User: Which surface of the target, the KH-like domain of the GTPase Der from Natranaerobius thermophilus, is this nanobody meant to cover?

Target sequence: KRITTADVNRVIEDAVNYTPPPSKKGKRLKIYYATQVRTRPPTFVLFVNNPELMKNSYKRYLQNQLRRAFGFEGTPIRILERVKQ

Starting nanobody: QVQLVESGGGLVQPGGSLRLSCAASGFTFKLYGMNWVRQPPGKGLEWVSGIGLVFPRTTYADSVEGRFTIIRDNDKKMVYLQMTSLKTEDTAVYYCAKDTGGFRYRRGTIDGLDSEGQGTQVTVSS

The predicted pose of the binder on its target:
């Protein structure tokens, strides 16, 4: 199942609005946009300021938000972080 | 074209209840956070309540928490605000608003909220 980039971004935007990304040593993860790059399994790339700021617990939170929003319950979802160029 | 149409306001006594409705059209409703904001007489807009798009995560201004409940129905493209234990300070025009604020935490503010309706008047008076 392929989800539009606009819809992916709305779900991630909503997730961030309710639970902000963690910070480490005064630096906070910033997400600039997200998009789906594969469908089997559903795989999403998040373009961020620093991939090392993505904690596993926050990644699981985002996975759950995407899973519930798009009906992927019981489906493995992959999130990949890339630095925005 | 985005449209938000509020209804259900009226005159009630303190301690009374009302349920506001907001009919939405012109956008993919289930993929946006929705909010209620209000404008008391002679004052600016203030945020009242918000509801997320994924599993109903609800938030409330301190002044209304425990008395108001925000509800969304994605099939009917409706947002509701169930108000109980109303007080005179709840008197205001109430607007529903679509969240367009991007990738930032801004809960509890009107930043990035897009209200387009005429609102519905709630008057709480003895």
């Amino acid at each position: 199942k392929r989800i539009t980039t606009a819809d992916v971004n709305r779900v991630i935007e909503d997730a961030v609005n309710y639970t902000p990304p963690p910070s480490k040593k005064g630096k906070r993860l910033k997400i600039y946009y997200a998009t789906q790059v594969r469908t089997r399994p559903p795989t999403f790339v998040l373009f961020v300021n620093n991939p090392e700021l993505m904690k596993n617990s926050y990644k699981r939170y985002l996975q759950n938000q995407l899973r519930r929003a798009f009906g992927f319950e019981g489906t493995p979802i992959r999130i990949l972080e890339r630095v925005k160029q | 074209q985005v449209q938000l149409v509020e209804s259900g306001g009226g005159l009630v006594q303190p301690g009374g209840s009302l349920r506001l409705s907001c009919a939405a059209s012109g956008f993919t409703f289930k993929l946006y956070g929705m909010n209620w904001v209000r404008q008391p007489p002679g004052k600016g807009l203030e945020w009242v309540s918000g509801i997320g798009l994924v599993f109903p995560r609800t938030t409330y201004a301190d002044s209304v928490e425990g008395r108001f409940t925000i509800i969304r129905d994605n099939d009917k493209k409706m947002v509701y605000l169930q108000m109980t234990s109303l007080k005179t300070e709840d008197t205001a025009v109430y607007y529903c608003a679509k969240d367009t604020g991007g990738f930032r935490y801004r809960r509890g503010t009107i930043d990035g909220l897009d209200s387009e309706g005429q609102g519905t008047q709630v008057t709480v008076s003895s």

Model: The site spans two helical stretches and a neighboring strand. One stretch carries the target's Arg10, Val11, Glu13, Asp14 and Tyr18, the other Gln65, Arg68, Ala69 and Phe70, and the strand Tyr32 and Tyr33. Numbering runs sequentially along each chain, without an antibody scheme. All structures and binding outcomes here come from computation rather than measurement.

User: Call the best design so far the parent sequence. What's the predicted outcome of giving it tyrosine in place of Leu53, phenylalanine in place of Arg57, and histidine in place of both Phe103 and Arg106?

Model: A reduction in predicted binding. Neither the starting nanobody nor this variant can be placed reliably on the target, so contacts offer no explanation. The parent sequence stays.

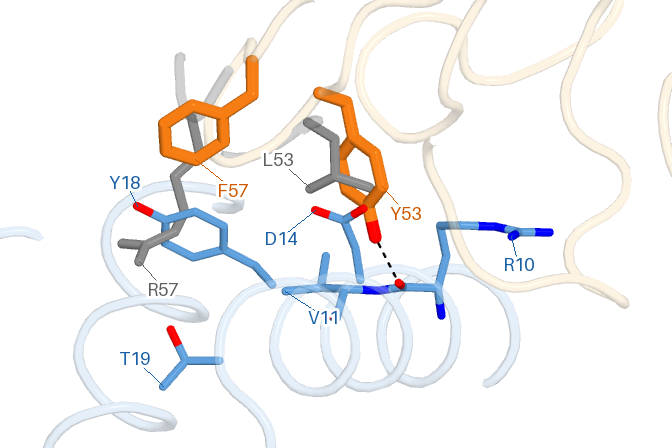
Tyrosine in place of Leu53 and phenylalanine in place of Arg57, with old side chains gray, new ones orange, and target residues, including Arg10, Asp14 and Tyr18, blue. Here and below, any dashes link polar atoms that lie close in one sampled model; only those that persist from model to model count as bonds in the text.

User: Do tryptophan in place of the binder's Tyr32, isoleucine in place of Val54 and leucine in place of Phe103 do anything to binding at all?

Model: Yes, they are predicted to weaken it, and are dropped. The binder's placement remains uncertain, and no single change can be blamed.

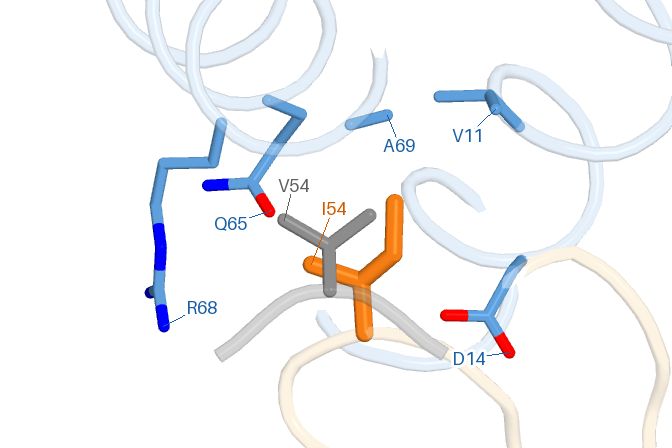
Isoleucine in place of Val54, with the target's Val11, Asp14, Gln65, Arg68 and Ala69.

User: True or false: relative to the parent sequence, tryptophan in place of Val54 would favor binding.

Model: False; predicted binding is about the same. The much larger side chain brings no dependable binding geometry, and valine stays.

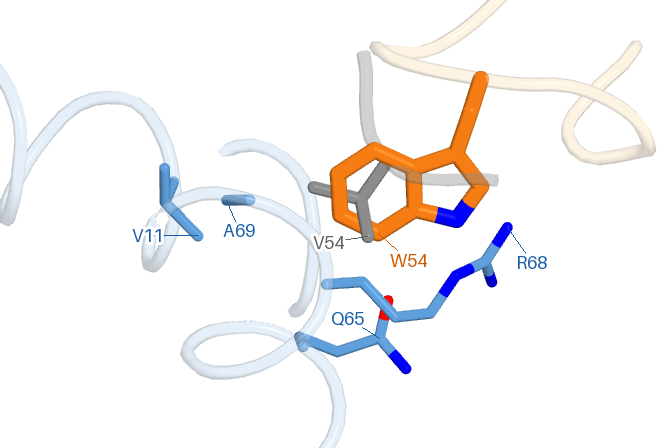
Tryptophan in place of Val54, with the target's Val11, Gln65, Arg68 and Ala69.

User: What's the binding outcome of glycine in place of Phe55?

Model: A predicted reduction, so phenylalanine stays. Glycine removes an aromatic ring and loosens the backbone, but without a trustworthy complex it is unclear whether either matters.

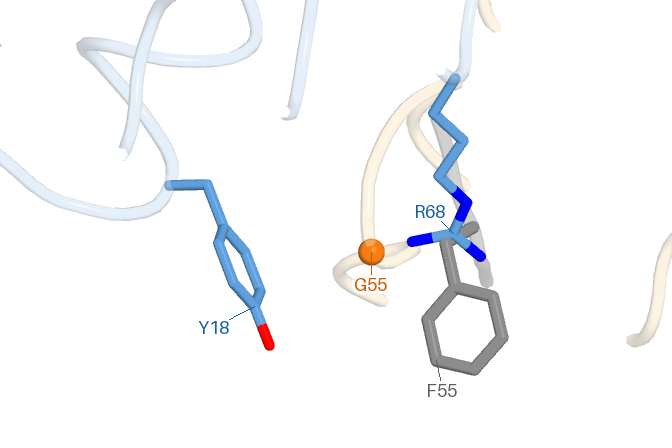
Glycine in place of Phe55, with the target's Tyr18 and Arg68.

User: Does histidine in place of Phe103 do anything by itself?

Model: Yes, it weakens predicted binding. The ring is more polar, but there are still no reliable contacts to interpret. The starting nanobody remains the parent sequence.

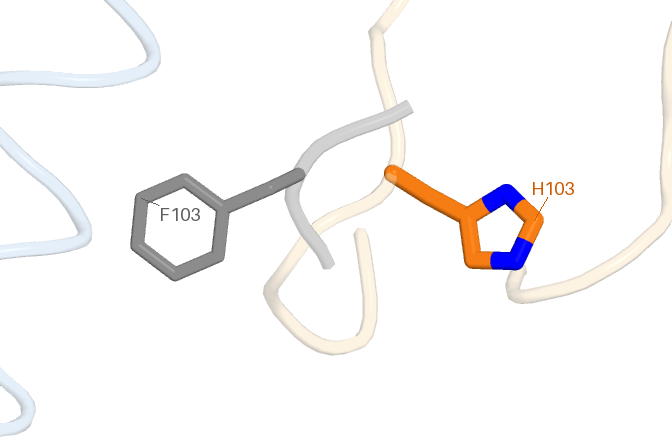
Histidine in place of Phe103, with the old binder laid onto the new pose and no target residue close enough to draw.

User: True or false: serine in place of Gly33, lysine in place of Arg57, leucine in place of Phe103 and arginine in place of Tyr105 would together favor binding.

Model: True, in the predictions, and this variant becomes the parent sequence. The previously unsettled binder now takes a defined position. Its Leu103 rests against the target's Asn9, Ile12, Glu13, Tyr32 and Tyr33, a partly hydrophobic patch between helix and strand that plausibly suits a branched nonpolar side chain. Lys57 lies against the target's Tyr18, Ser33 grazes the target's Glu13 and Asp14, and Arg105 has no lasting partner. The credit belongs to the set.

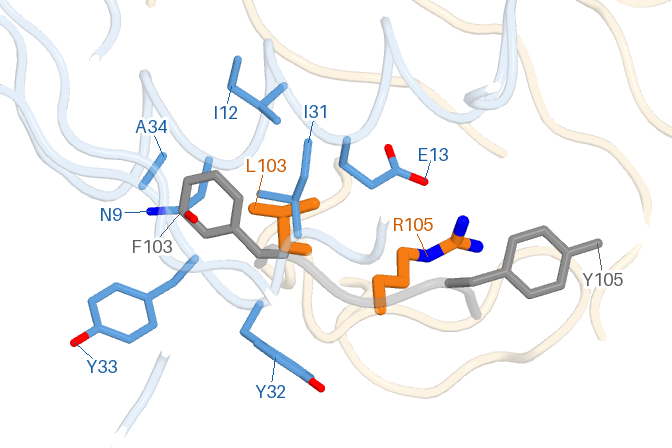
Leucine in place of Phe103 and arginine in place of Tyr105, with the old binder laid onto the new pose beside the target's Asn9, Ile12, Glu13, Tyr32 and Tyr33.

User: What comes of asparagine in place of Lys30, glycine in place of Phe55 and phenylalanine in place of Leu103?

Model: No meaningful shift in predicted binding, so the parent sequence stays. Position 30 skims the target's Ala69 either way. Phe55 leans on the target's Tyr18, Gln65 and Arg68, whereas glycine only brushes Tyr18 and Arg68. Phe103 keeps the helix contacts but loses the target's Tyr32 and Tyr33.

Elsewhere, the binder's Arg107 loses its salt bridge to the target's Asp14 and its contact with Asn17. Possibly in compensation, the binder's Lys57 hydrogen-bonds to that asparagine's backbone, its Leu53 reaches the target's Arg10, and its Asp99 no longer sits near the target's like-charged Glu13.

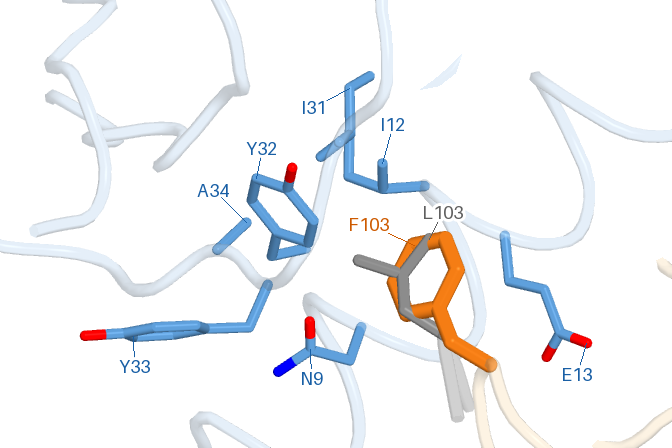
Phenylalanine in place of Leu103, with the target's Asn9, Ile12, Glu13, Tyr32 and Tyr33.

User: Does binding respond to tyrosine in place of Leu31, glutamine in place of the binder's Tyr32, tyrosine in place of Gly52 and histidine in place of Lys57?

Model: Yes, it is predicted to weaken greatly, and the changes are dropped. In the parent sequence, Leu31 nestles against the target's Ala69 and Phe70, while its backbone and the binder's Tyr32 hydrogen-bond to the target's Arg10. Gly52 grazes the target's Asp14, and Lys57 meets the target's Tyr18. The variant has no reliable placement. Crowding or a disturbed hold on Arg10 could be responsible, but the changes cannot be separated.

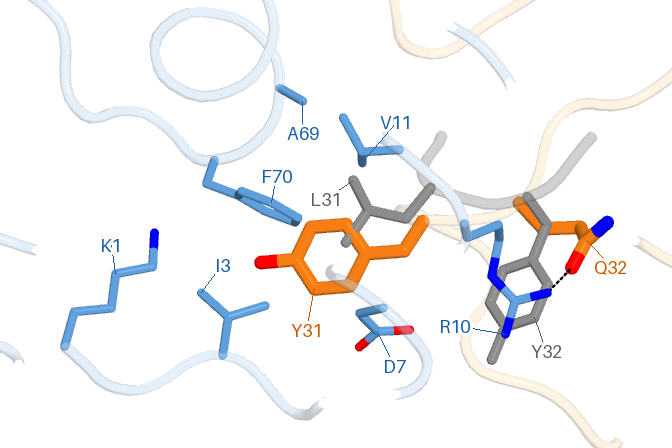
Tyrosine in place of Leu31 and glutamine in place of the binder's Tyr32, with the target's Asp7, Arg10, Val11, Ala69 and Phe70.

User: True or false: in the current parent sequence, tryptophan in place of Val54 would favor binding.

Model: False; it is predicted to disfavor binding strongly, so valine stays. Val54 fits against the target's Gln65 and Arg68 and makes a backbone hydrogen bond to the target's Asp14. With tryptophan the whole arrangement becomes uncertain, perhaps because this loop, as it stands, cannot accommodate the bulk.

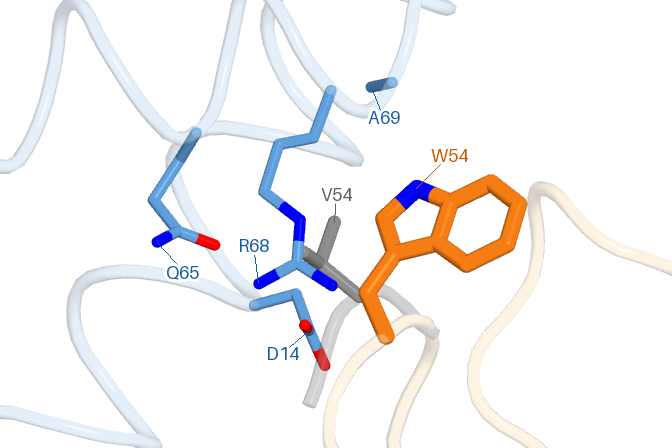
Tryptophan in place of Val54, with the target's Asp14, Gln65, Arg68 and Ala69.

User: What's the outcome of aspartate in place of Leu53?

Model: A large reduction in predicted binding, and leucine stays. Leu53 lies against the target's Asp14 and hydrogen-bonds to it through the backbone. Aspartate would bring one negative charge beside another, which may explain why the variant finds no settled position.

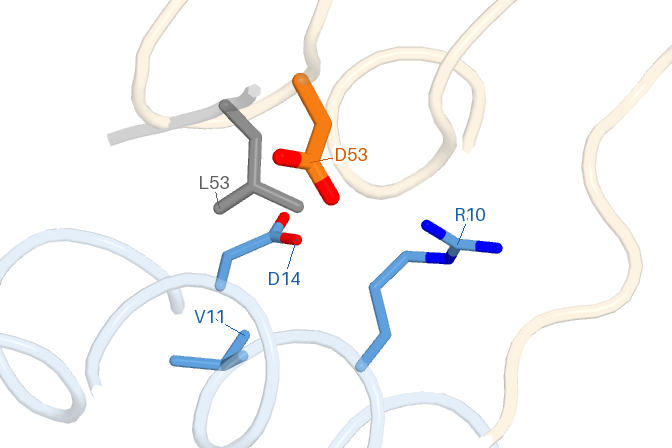
Aspartate in place of Leu53, with the target's Arg10, Val11 and Asp14.

User: Does phenylalanine in place of Leu103 do anything on its own?

Model: Yes, it weakens predicted binding and is not kept. Leucine spans the target's helix and strand, while this variant cannot be placed with confidence. Leucine's shape probably fits better, though context matters, since phenylalanine is tolerated alongside the binder's Asn30 and Gly55.

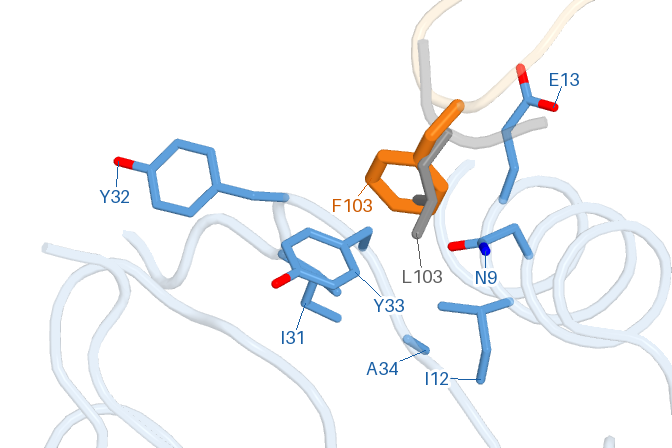
Phenylalanine in place of Leu103, with the target's Asn9, Ile12, Glu13, Ile31, Tyr32 and Tyr33.

User: True or false: tryptophan in place of Val54, glycine in place of Pro56 and lysine in place of Arg106 would favor binding.

Model: True; predicted binding improves, and all three enter the parent sequence. Like valine, Trp54 contacts the target's Gln65 and Arg68, but it also reaches Val11 and Ala69, and it trades the backbone hydrogen bond to Asp14 for a hydrogen bond to Gln65. The binder's Lys57 gains a hydrogen bond to the target's Asn17 backbone, while its Phe55 leaves the target's Arg68.

Positions 56 and 106 have no steady partner before or after. Yet tryptophan alone fares far worse, so at least one of those changes matters. Replacing rigid proline may let the loop seat the large ring, though no variant isolates that.

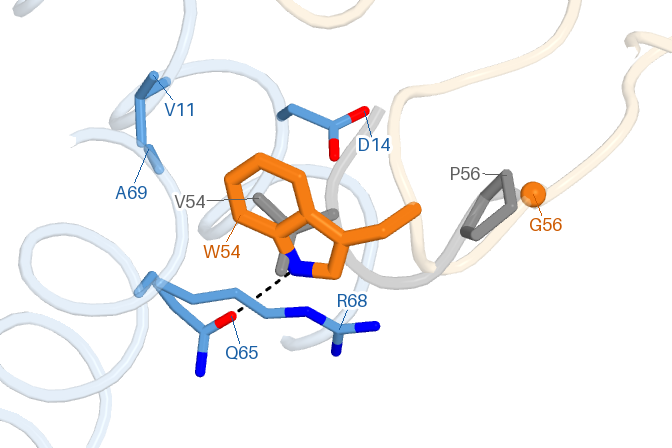
Tryptophan in place of Val54 and glycine in place of Pro56, with the target's Val11, Asp14, Gln65, Arg68 and Ala69.

User: What happens to binding with asparagine in place of Leu53?

Model: A large predicted reduction, so leucine stays. Leu53 now covers the target's Val11 as well as Asp14, whereas asparagine leaves the complex ill-defined. Since uncharged asparagine fails as aspartate does, lost hydrophobic packing is a likelier shared cause than repulsion.

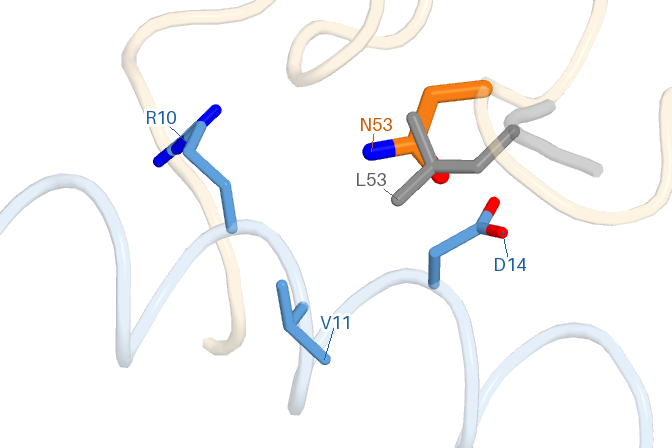
Asparagine in place of Leu53, with the target's Arg10, Val11 and Asp14.

User: Does glutamine in place of Leu31 affect binding at all?

Model: Yes, it sharply weakens predicted binding and is dropped. Leu31 sits against the target's Phe70, with its backbone bonded to the target's Arg10. Glutamine could offer the same backbone, yet the defined placement disappears, suggesting that the nonpolar side chain matters.

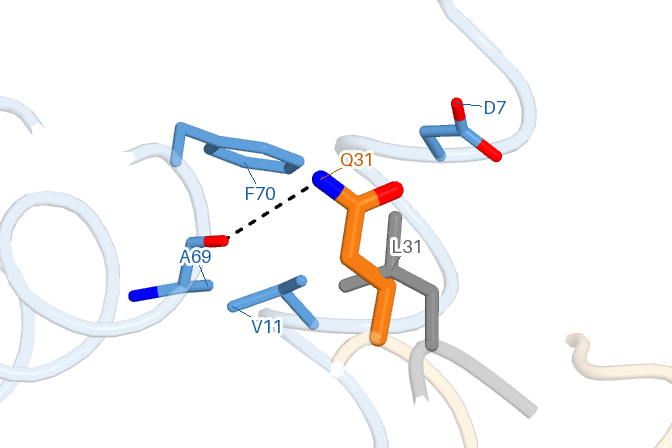
Glutamine in place of Leu31, with the target's Asp7, Val11, Ala69 and Phe70.

User: True or false: valine in place of Lys30, alanine in place of Leu53 and isoleucine in place of Phe55 would favor binding.

Model: False; they are expected to disfavor it heavily, and the parent sequence stays. There, Lys30 only skims the target's Ala69, Leu53 covers the target's Val11 and Asp14, and Phe55 meets the target's Tyr18, Tyr61 and Gln65. The variant has no dependable geometry. Losing leucine is a suspect, given the other results at 53, but alanine is not tested alone.

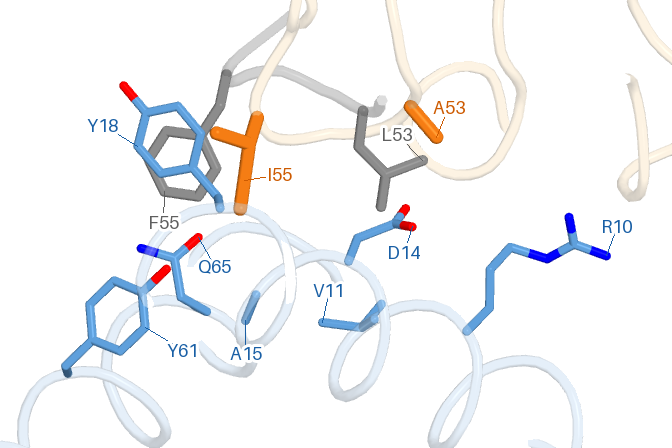
Isoleucine in place of Phe55 and alanine in place of Leu53, with the target's Val11, Asp14, Tyr18, Tyr61 and Gln65.

User: What's the binding outcome of glycine in place of Arg104?

Model: A predicted improvement, carried into the parent sequence. Neither residue holds a steady contact with the target, so the effect is probably indirect, perhaps through loop flexibility. The binder's Arg105 now lies against the target's Glu13, and its Asp99 is no longer close to that negative charge. Its Leu31 regains the target's Ala69, while its Leu103 loses the target's Asn9.

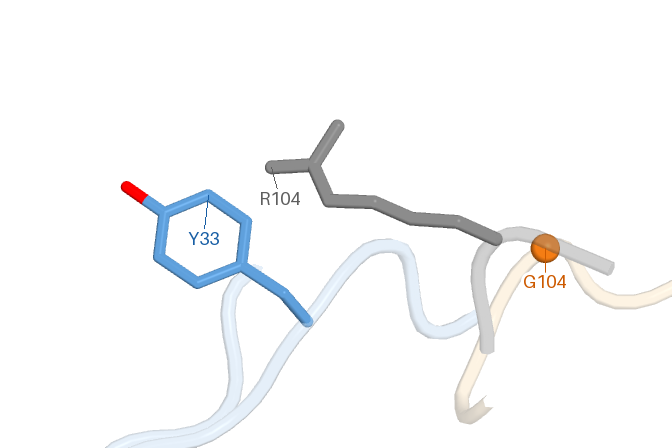
Glycine in place of Arg104, with the target's Tyr33.

User: Does glycine in place of Phe55 do anything in this parent sequence?

Model: Yes, it slightly strengthens predicted binding and is kept. The contacts don't explain why: the ring's packing against the target's Tyr18, Tyr61 and Gln65 vanishes, and the binder's Trp54 stops packing against Gln65. The same change is unfavorable in the starting nanobody, so its effect seems to depend on the surrounding sequence.

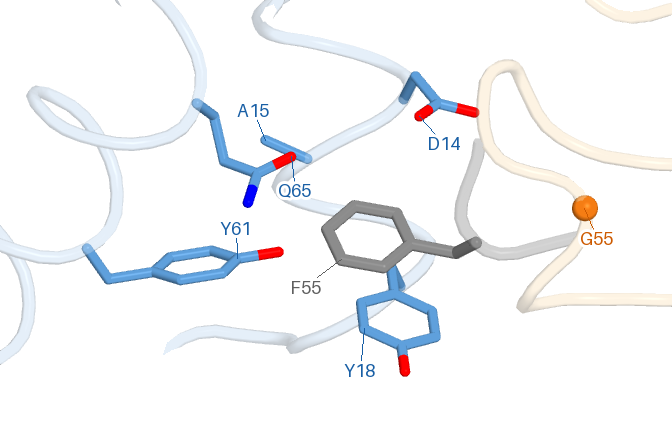
Glycine in place of Phe55, with the target's Asp14, Ala15, Tyr18, Tyr61 and Gln65.

User: Which design is best overall?

Model: That last variant, which is predicted to bind far better than the start, with moderate confidence in its modelled interface. It carries Ser33, Trp54, Gly55, Gly56, Lys57, Leu103, Gly104, Arg105 and Lys106.

Final sequence: QVQLVESGGGLVQPGGSLRLSCAASGFTFKLYSMNWVRQPPGKGLEWVSGIGLWGGKTTYADSVEGRFTIIRDNDKKMVYLQMTSLKTEDTAVYYCAKDTGGLGRKRGTIDGLDSEGQGTQVTVSS

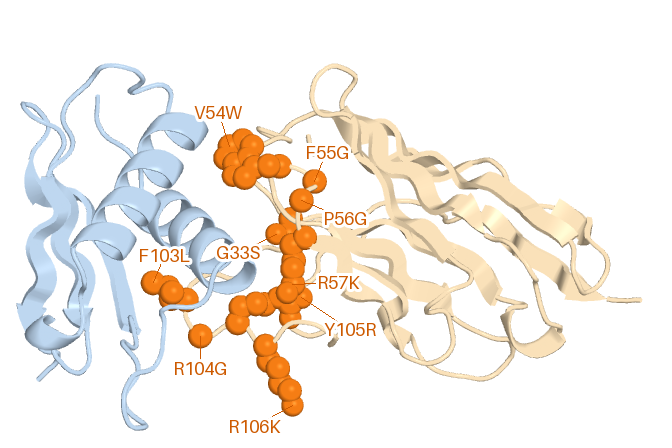
The whole final complex, with the target pale blue, the binder pale orange, and side chains that differ from the start as orange spheres.

User: So what does this target want from a binder?

Model: The predictions most clearly favor nonpolar leucines at binder positions 31, 53 and 103: the first against the target's Ala69 and Phe70, the second over its Val11 and Asp14, and the third between its Ile12 and strand tyrosines. They also favor tryptophan at 54, hydrogen-bonded to the target's Gln65 and lying against its Arg68 and Ala69, but only in the company of the binder's Gly56 and Lys106. In that setting, glycine helps at 104 and slightly at 55.

Other modelled contacts are not tested individually. The target's acidic Glu13 and Asp14 form salt bridges with the binder's Arg107, and Asp14 accepts hydrogen bonds from the binder's Ser33 and Leu53 backbone. The binder's Tyr32, Lys57 and Arg105 rest on the target's Arg10, Tyr18 and Glu13, respectively.

The predictions argue against polar replacements such as glutamine at 31 and aspartate or asparagine at 53, and against introducing phenylalanine at 103 or tryptophan at 54 without accompanying changes.